Scientist: The target is HisH, a subunit of imidazole glycerol phosphate synthase from Alphaproteobacteria: MNIGIIDYGSGNLHSVHNAVRHAAAETNRDDHILRVTTAAELAACDQIILPGVGHFADCIAGLAAVDGLIETLNELVQEKARPFLGICVGMQLLADTGTEGGKTIAGLGWIPGQVKHLAGLIPTGDAASLKIPHMGWNHLHQHQPEHAVLANLPAQTQVYFVHSYMFELARSSDCLASASYGVDIPALIGRDNVLATQFHPEKSQQAGQIFLAGFLRWRP

The starting binder is this nanobody: DVQLVESGGGLVQPGGSLRLSCAASGRTSSIYLTGWFRQAPGKEREFVVAIFYNGATHDAVSLEGRFTISRDNAKNTVYLQINSLRPEDTAVYYCASSNSAILDYDNYEGSFDYWGQGTLVTVSS

Backbone model:
Amino acid sequence: MNIGIIDYGSGNLHSVHNAVRHAAAETNRDDHILRVTTAAELAACDQIILPGVGHFADCIAGLAAVDGLIETLNELVQEKARPFLGICVGMQLLADTGTEGGKTIAGLGWIPGQVKHLAGLIPTGDAASLKIPHMGWNHLHQHQPEHAVLANLPAQTQVYFVHSYMFELARSSDCLASASYGVDIPALIGRDNVLATQFHPEKSQQAGQIFLAGFLRWRP
Amino acid sequence: DVQLVESGGGLVQPGGSLRLSCAASGRTSSIYLTGWFRQAPGKEREFVVAIFYNGATHDAVSLEGRFTISRDNAKNTVYLQINSLRPEDTAVYYCASSNSAILDYDNYEGSFDYWGQGTLVTVSS
């Protein structure tokens, strides 16, 4: 199987690549982990991972700058139903839009909702004691523990977060797991063949490895 | 390069409706944002509405929902439906597009790379 990690000039791909390679070895499969920089390379992938860090606008601009990449991504994921995982900002890019400093930026539009800054979403009394970014280990509250990618995660699992923006979902059924940080933060979202995490599986030690192995075995 | 051609303008009576078209040609696969602007006589050009490549839309707040944007990807054409026309809607209507999926609320015009020549809508008084 060809597992594509999209490199569009954003994020620390080395950590994601290493974590995926480690998880693939544990699945006892002959998988090829590919760093994807062109639409042609993407078209050859059986599973797709979209990492992202930094600003929503920069990540969208990075994808758009690669000729044909967004069109091919839409074809493979939305039309051909290839399994997809978004990580951190890569999760947020699935929204209809994100807002940053007087700008509206269109995401991929695969999961209904908007990406907004945490400061505007946390109730005022609670915000006095909570720092932004949301940074550190936090408990994963599983809403669909029977889901294939959650089935092997313990109920008291903690995972690593570092983010200042949050995906405000239009449909609560797209939230598979959440974390509490002054507001309920969608931590794992999914629909059909699409999954995405706000947390970083590549920084979440054993829990991240169990999750990634579950994704690699996942047959939606 | 992208070329944009507006059509559908004309003379209409108050309370009527009109549908404008913006046909795109050239490198249309690189269009991530399409918008409509208008310029009334003696006024600055103002933003009306935009549609992103993913189907999300953004309207100018002052237009009270009378302007609806839609897209036909098979024809590479974006439409502006104008309902309940008023004399103050008399303007040249411009289509614009961008290779970027970013709409800057502080500089709407700067968000767009390519512009059509405009189509005149006249609402009789």
């Amino acid at each position: 199987m060809n597992i594509g990690i999209i490199d569009y000039g954003s994020g620390n791909l080395h950590s994601v690549h290493n974590a995926v390679r480690h998880a693939a070895a544990e699945t006892n499969r002959d998988d090829h982990i590919l760093r994807v920089t062109t639409a042609a390379e993407l078209a050859a992938c059986d599973q797709i991972i979209l990492p992202g860090v930094g600003h929503f606008a920069d990540c969208i601009a990075g994808l758009a700058a690669v000729d044909g990449l967004i069109e091919t991504l839409n074809e493979l994921v939305q039309e051909k139903a290839r399994p997809f995982l978004g990580i951190c900002v890569g999760m947020q890019l699935l929204a209809d839009t994100g807002t940053e400093g007087g700008k509206t930026i269109a995401g991929l539009g695969w999961i209904p909702g908007q990406v907004k800054h945490l400061a505007g979403l946390i109730p005022t009394g609670d915000a006095a004691s909570l720092k932004i970014p949301h940074m550190g280990w936090n408990h994963l509250h599983q809403h669909q523990p029977e889901h294939a990618v959650l089935a092997n995660l313990p109920a008291q699992t903690q995972v690593y977060f570092v983010h200042s923006y949050m995906f405000e979902l239009a449909r609560s059924s797209d939230c598979l797991a959440s974390a509490s940080y002054g507001v309920d933060i969608p931590a794992l979202i999914g629909r059909d063949n699409v999954l995405a995490t706000q947390f970083h599986p590549e920084k979440s030690q054993q829990a991240g490895q169990i999750f990634l192995a579950g994704f690699l075995r996942w047959r939606p | 390069d992208v070329q944009l051609v507006e059509s559908g303008g004309g003379l209409v009576q108050p309370g009527g409706s009109l549908r404008l078209s913006c046909a795109a040609s050239g490198r249309t696969s690189s269009i991530y944002l399409t918008g409509w602007f208008r310029q009334a006589p003696g006024k600055e050009r103002e933003f009306v509405v935009a549609i992103f490549y993913n189907g999300a839309t953004h309207d100018a707040v002052s237009l009270e929902g009378r302007f609806t944007i839609s897209r036909d990807n098979a024809k590479n054409t974006v439409y502006l439906q104008i309902n309940s026309l008023r004399p103050e809607d008399t303007a040249v209507y411009y289509c614009a597009s961008s290779n970027s999926a970013i709409l800057d609320y502080d500089n709407y015009e700067g968000s767009f790379d390519y512009w059509g020549q405009g189509t005149l809508v006249t609402v009789s008084s």

Where does it sit?

Colleague: Mainly along target residues G102 to G109, which include an exposed strand. The nanobody's CDR3 loop pairs with that stretch backbone to backbone, CDR2 lies over the target's T104 and A106 and reaches its loop residues D96 and G107, and CDR1 meets its helical residues A64 and I70. The structures are computed rather than measured, as is every verdict on whether binding rises, falls or holds. Numbering runs sequentially along each chain, without an antibody scheme.

Scientist: With the starting nanobody as the current lead, what does S29->V do in CDR1?

Colleague: Predicted affinity is much lower. S29 only grazes the target's E71, yet the valine mutant cannot be placed reliably on the target. So slight a contact doesn't explain the loss. Perhaps a branched side chain disturbs the loop's shape. S29 stays.

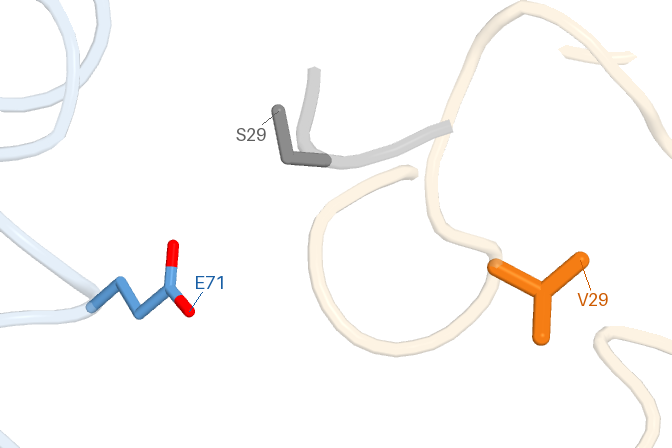
S29->V is laid onto the earlier design's pose near target E71, with the old side chain gray, the new one orange and the target blue. Only one of the repeated predictions is pictured each time, with dashes for its possible hydrogen bonds; the text follows the consensus of the predictions, so the two can differ.

Scientist: What about Y53->F in CDR2?

Colleague: The predicted effect is about neutral. Tyrosine rests against the target's A106 and hydrogen bonds to the backbone of its G107. Phenylalanine lacks the hydroxyl and loses that bond, but touches both I70 and A106 on the target, so ring packing may be what matters. The current lead keeps tyrosine.

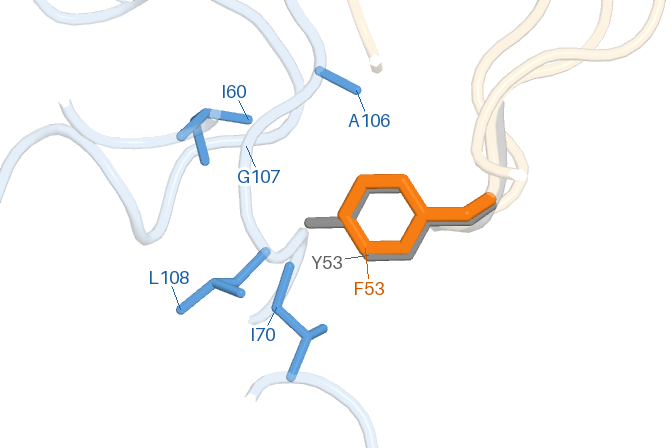
Y53->F is shown with target I60, I70, A106, G107 and L108.

Scientist: And L103->W in CDR3?

Colleague: That mutant is predicted to bind far more weakly. The binder's L103 makes a backbone hydrogen bond with the target's T104, and with tryptophan no convincing bound arrangement emerges. Tryptophan has the same backbone groups, so I would infer that its bulk interferes with the pairing. Leucine is retained.

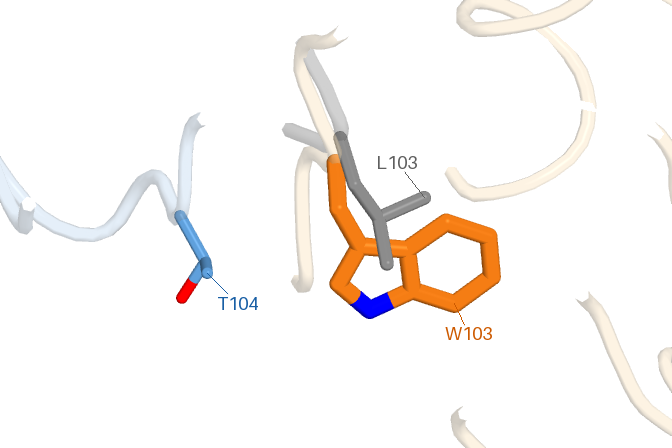
L103->W is shown beside target T104.

Scientist: How does Y32->N fare, back in CDR1?

Colleague: It is expected to hurt badly. Y32 lies against the target's A64 and I70, a nonpolar patch suited to an aromatic ring. The asparagine mutant has no dependable pose, plausibly because a short polar amide cannot cover that patch. Y32 stays.

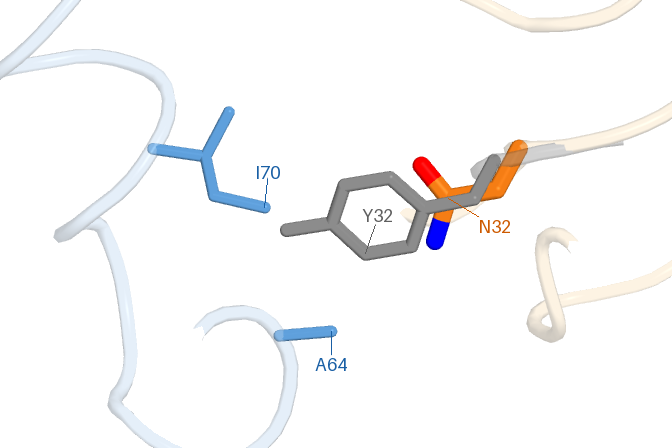
Y32->N is shown with target A64 and I70.

Scientist: Suppose S30->R in CDR1 comes together with A56->V in CDR2.

Colleague: Predicted affinity is higher. S30 has no lasting contact, whereas the long, positive arginine forms a salt bridge with the target's D67 and a hydrogen bond to the backbone of its A65. A56 only brushes the target's D96 and T97, while the larger valine settles against both. Either mutation could account for the gain, and both enter the current lead.

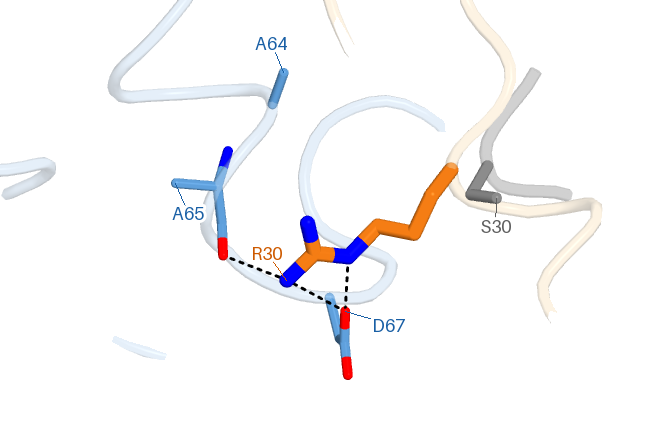
S30->R is shown with target A64, A65 and D67.

Scientist: On that background, what does I102->T do in CDR3?

Colleague: The mutant is predicted to bind more tightly. Isoleucine and threonine both sit against the target's K103 and I105, so the contacts don't explain the difference. Threonine keeps a branched shape while being smaller and more polar, which may suit a spot beside a lysine. T102 is carried forward.

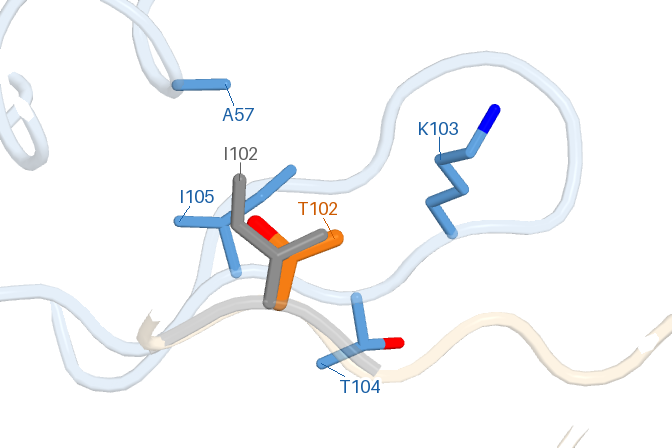
I102->T is shown with target A57, K103, T104 and I105.

Scientist: What if Y32->N is combined with N54->D in CDR2?

Colleague: The predicted effect is strongly negative. In the current lead, Y32 covers the target's A64 and I70 and hydrogen bonds to the A64 backbone, while N54 bonds to the backbone of target D96 and G107. The mutant cannot be positioned with confidence. Aspartate gives up asparagine's hydrogen bond donor and brings negative charge near the target's D96. Still, Y32->N alone is very damaging in the starting design, so the aspartate's share is unknown. Neither is kept.

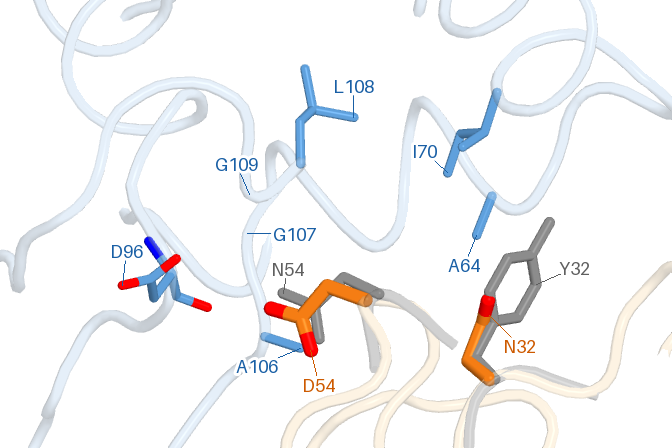
N54->D and Y32->N are laid onto the earlier design's pose, with target residues including A64, I70, D96 and G107.

Scientist: How about L103->V with Y105->F, both in CDR3?

Colleague: Together they are expected to hurt a great deal. Valine preserves leucine's backbone bond to the target's T104. Y105 touches and hydrogen bonds to that same threonine and pairs with the backbone of target G102, but phenylalanine holds no stable contact. This suggests the tyrosine hydroxyl helps anchor this end of the loop, although valine may contribute to the loss. The current lead is unchanged.

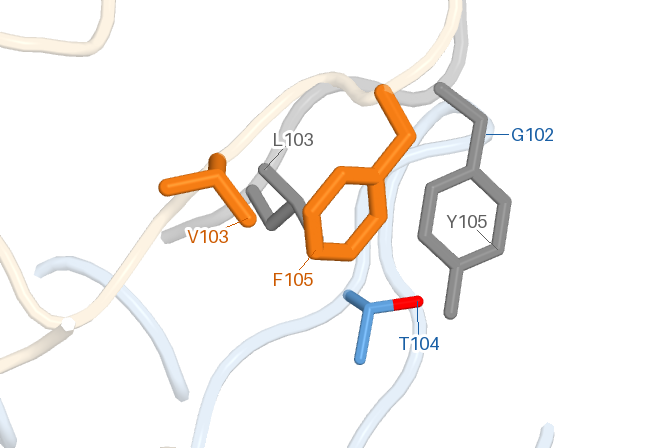
Y105->F and L103->V are shown with target G102 and T104.

Scientist: What happens with R30->K in CDR1 plus F52->R in CDR2?

Colleague: Predicted affinity is far lower. R30 pairs with the target's D67, and F52 lies across its T104 and A106; the mutant finds no reliable placement. Lysine at least conserves the charge, while arginine puts a charge where a nonpolar ring sat. That makes position 52 the likelier cause, but the mutations aren't separated. Both are dropped.

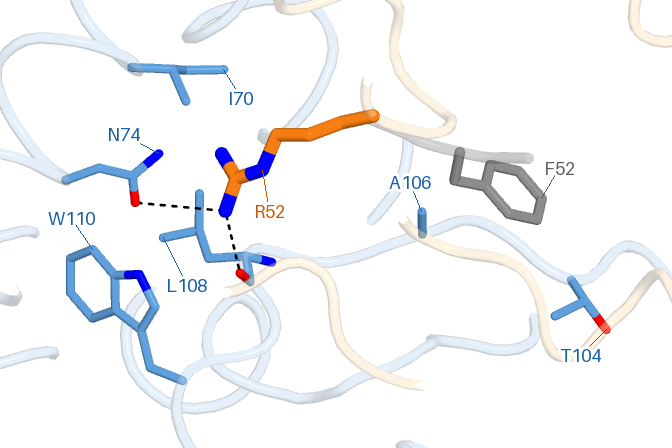
F52->R is shown with target I70, N74, T104, A106, L108 and W110.

Scientist: And Y53->A?

Colleague: This mutant is predicted to bind much more weakly. In the current lead, Y53 contacts the target's I70 and A106 and bonds to the backbone of its G107. With alanine, the pose becomes uncertain. Since phenylalanine is tolerated, the loss probably comes from removing the ring rather than the hydroxyl. Y53 remains.

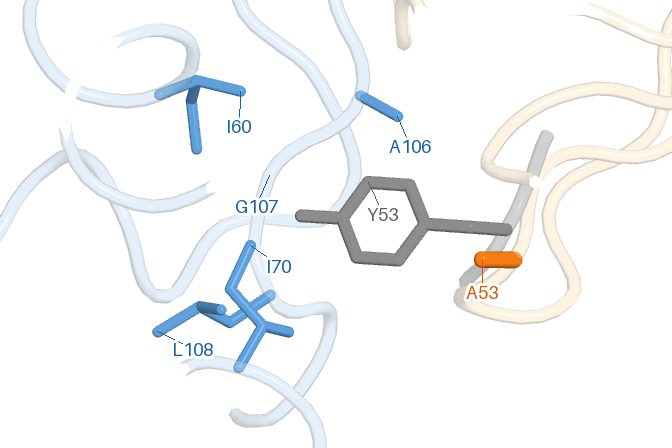
Y53->A is shown with target I60, I70, A106, G107 and L108.

Scientist: What about S29->W in CDR1 with A101->Y in CDR3?

Colleague: The pair has a large negative predicted effect. Tryptophan loses serine's faint contact with the target's E71. Tyrosine keeps alanine's backbone bond to target A106 and adds packing against target I60, A64 and I70. However, the binder's Y32 loses its packing on A64, and its Y53 loses I70. The new ring may be displacing those already there, though the tryptophan could also be responsible. Neither mutation is adopted.

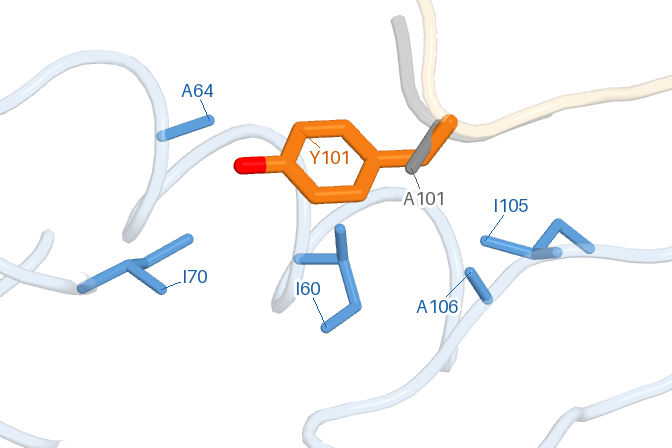
A101->Y is shown with target I60, A64, I70, I105 and A106.

Scientist: How does Y53->F behave now that R30, V56 and T102 are present?

Colleague: Predicted affinity is about the same. Either ring contacts the target's I70 and A106, and losing the bond to its G107 again appears to cost little. Tyrosine stays.

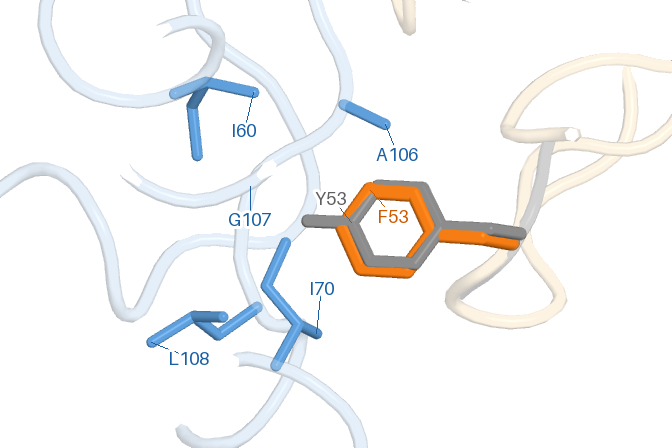
Y53->F is shown among target I60, I70, A106, G107 and L108.

Scientist: What does Y105->H do?

Colleague: It is expected to help. Histidine keeps tyrosine's backbone pairing with the target's G102, along with the hydrogen bond and packing at its T104, and now also nestles against target G102 and K103. A smaller ring that can still hydrogen bond may fit more closely. That agrees with the lost contacts of phenylalanine, whose side chain has no polar group, in the double mutant. H105 joins the current lead.

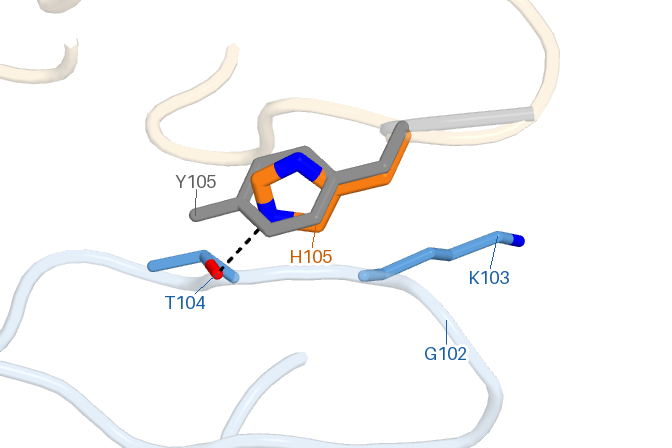
Y105->H is shown with target G102, K103 and T104.

Scientist: And Y53->F alongside H105?

Colleague: Predicted binding is essentially unchanged. Phenylalanine again gives up the bond to the target's G107 while staying against its I70 and A106. The current lead retains Y53.

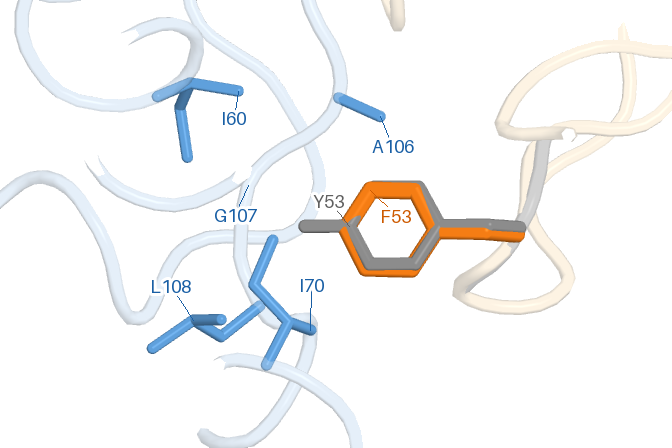
Y53->F is shown next to target I60, I70, A106, G107 and L108.

Scientist: Which design comes out best overall?

Colleague: The one carrying S30->R, A56->V, I102->T and Y105->H. It is predicted to bind far more tightly than the starting nanobody, and its interface is modelled with confidence. Its sequence is: DVQLVESGGGLVQPGGSLRLSCAASGRTSRIYLTGWFRQAPGKEREFVVAIFYNGVTHDAVSLEGRFTISRDNAKNTVYLQINSLRPEDTAVYYCASSNSATLDHDNYEGSFDYWGQGTLVTVSS

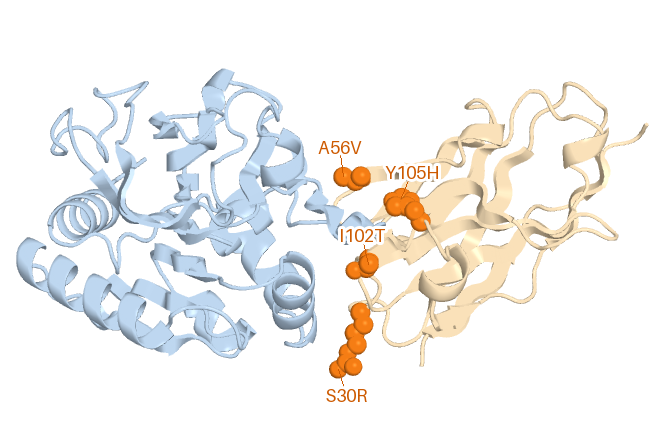
The whole final complex is shown with the target pale blue, the binder pale orange and the side chains that differ from the start as orange spheres.

Scientist: So what does this target want from a binder?

Colleague: The predictions favor a CDR3 whose backbone at positions 101, 103 and 105 pairs with the target's A106, T104 and G102. Along it, they favor a small polar threonine at 102 and a compact, hydrogen-bonding ring at 105, with the binder's D104 against the target's K103.

They also favor aromatic rings at binder positions 32, 52 and 53, covering the target's A64, I70, T104 and A106, with the hydroxyl at 53 optional. The binder's N54 supplies hydrogen bonds to the target's loop backbone. Arginine at 30, reaching target D67, and valine at 56, against target D96, are supported as a pair.

In the binder, the predictions argue against removing the rings at 32 or 53, or placing tryptophan at 103 or valine at 29. Charge at 52 or 54, phenylalanine at 105 and a large ring at 29 or 101 also look risky, though that evidence comes only from paired mutations.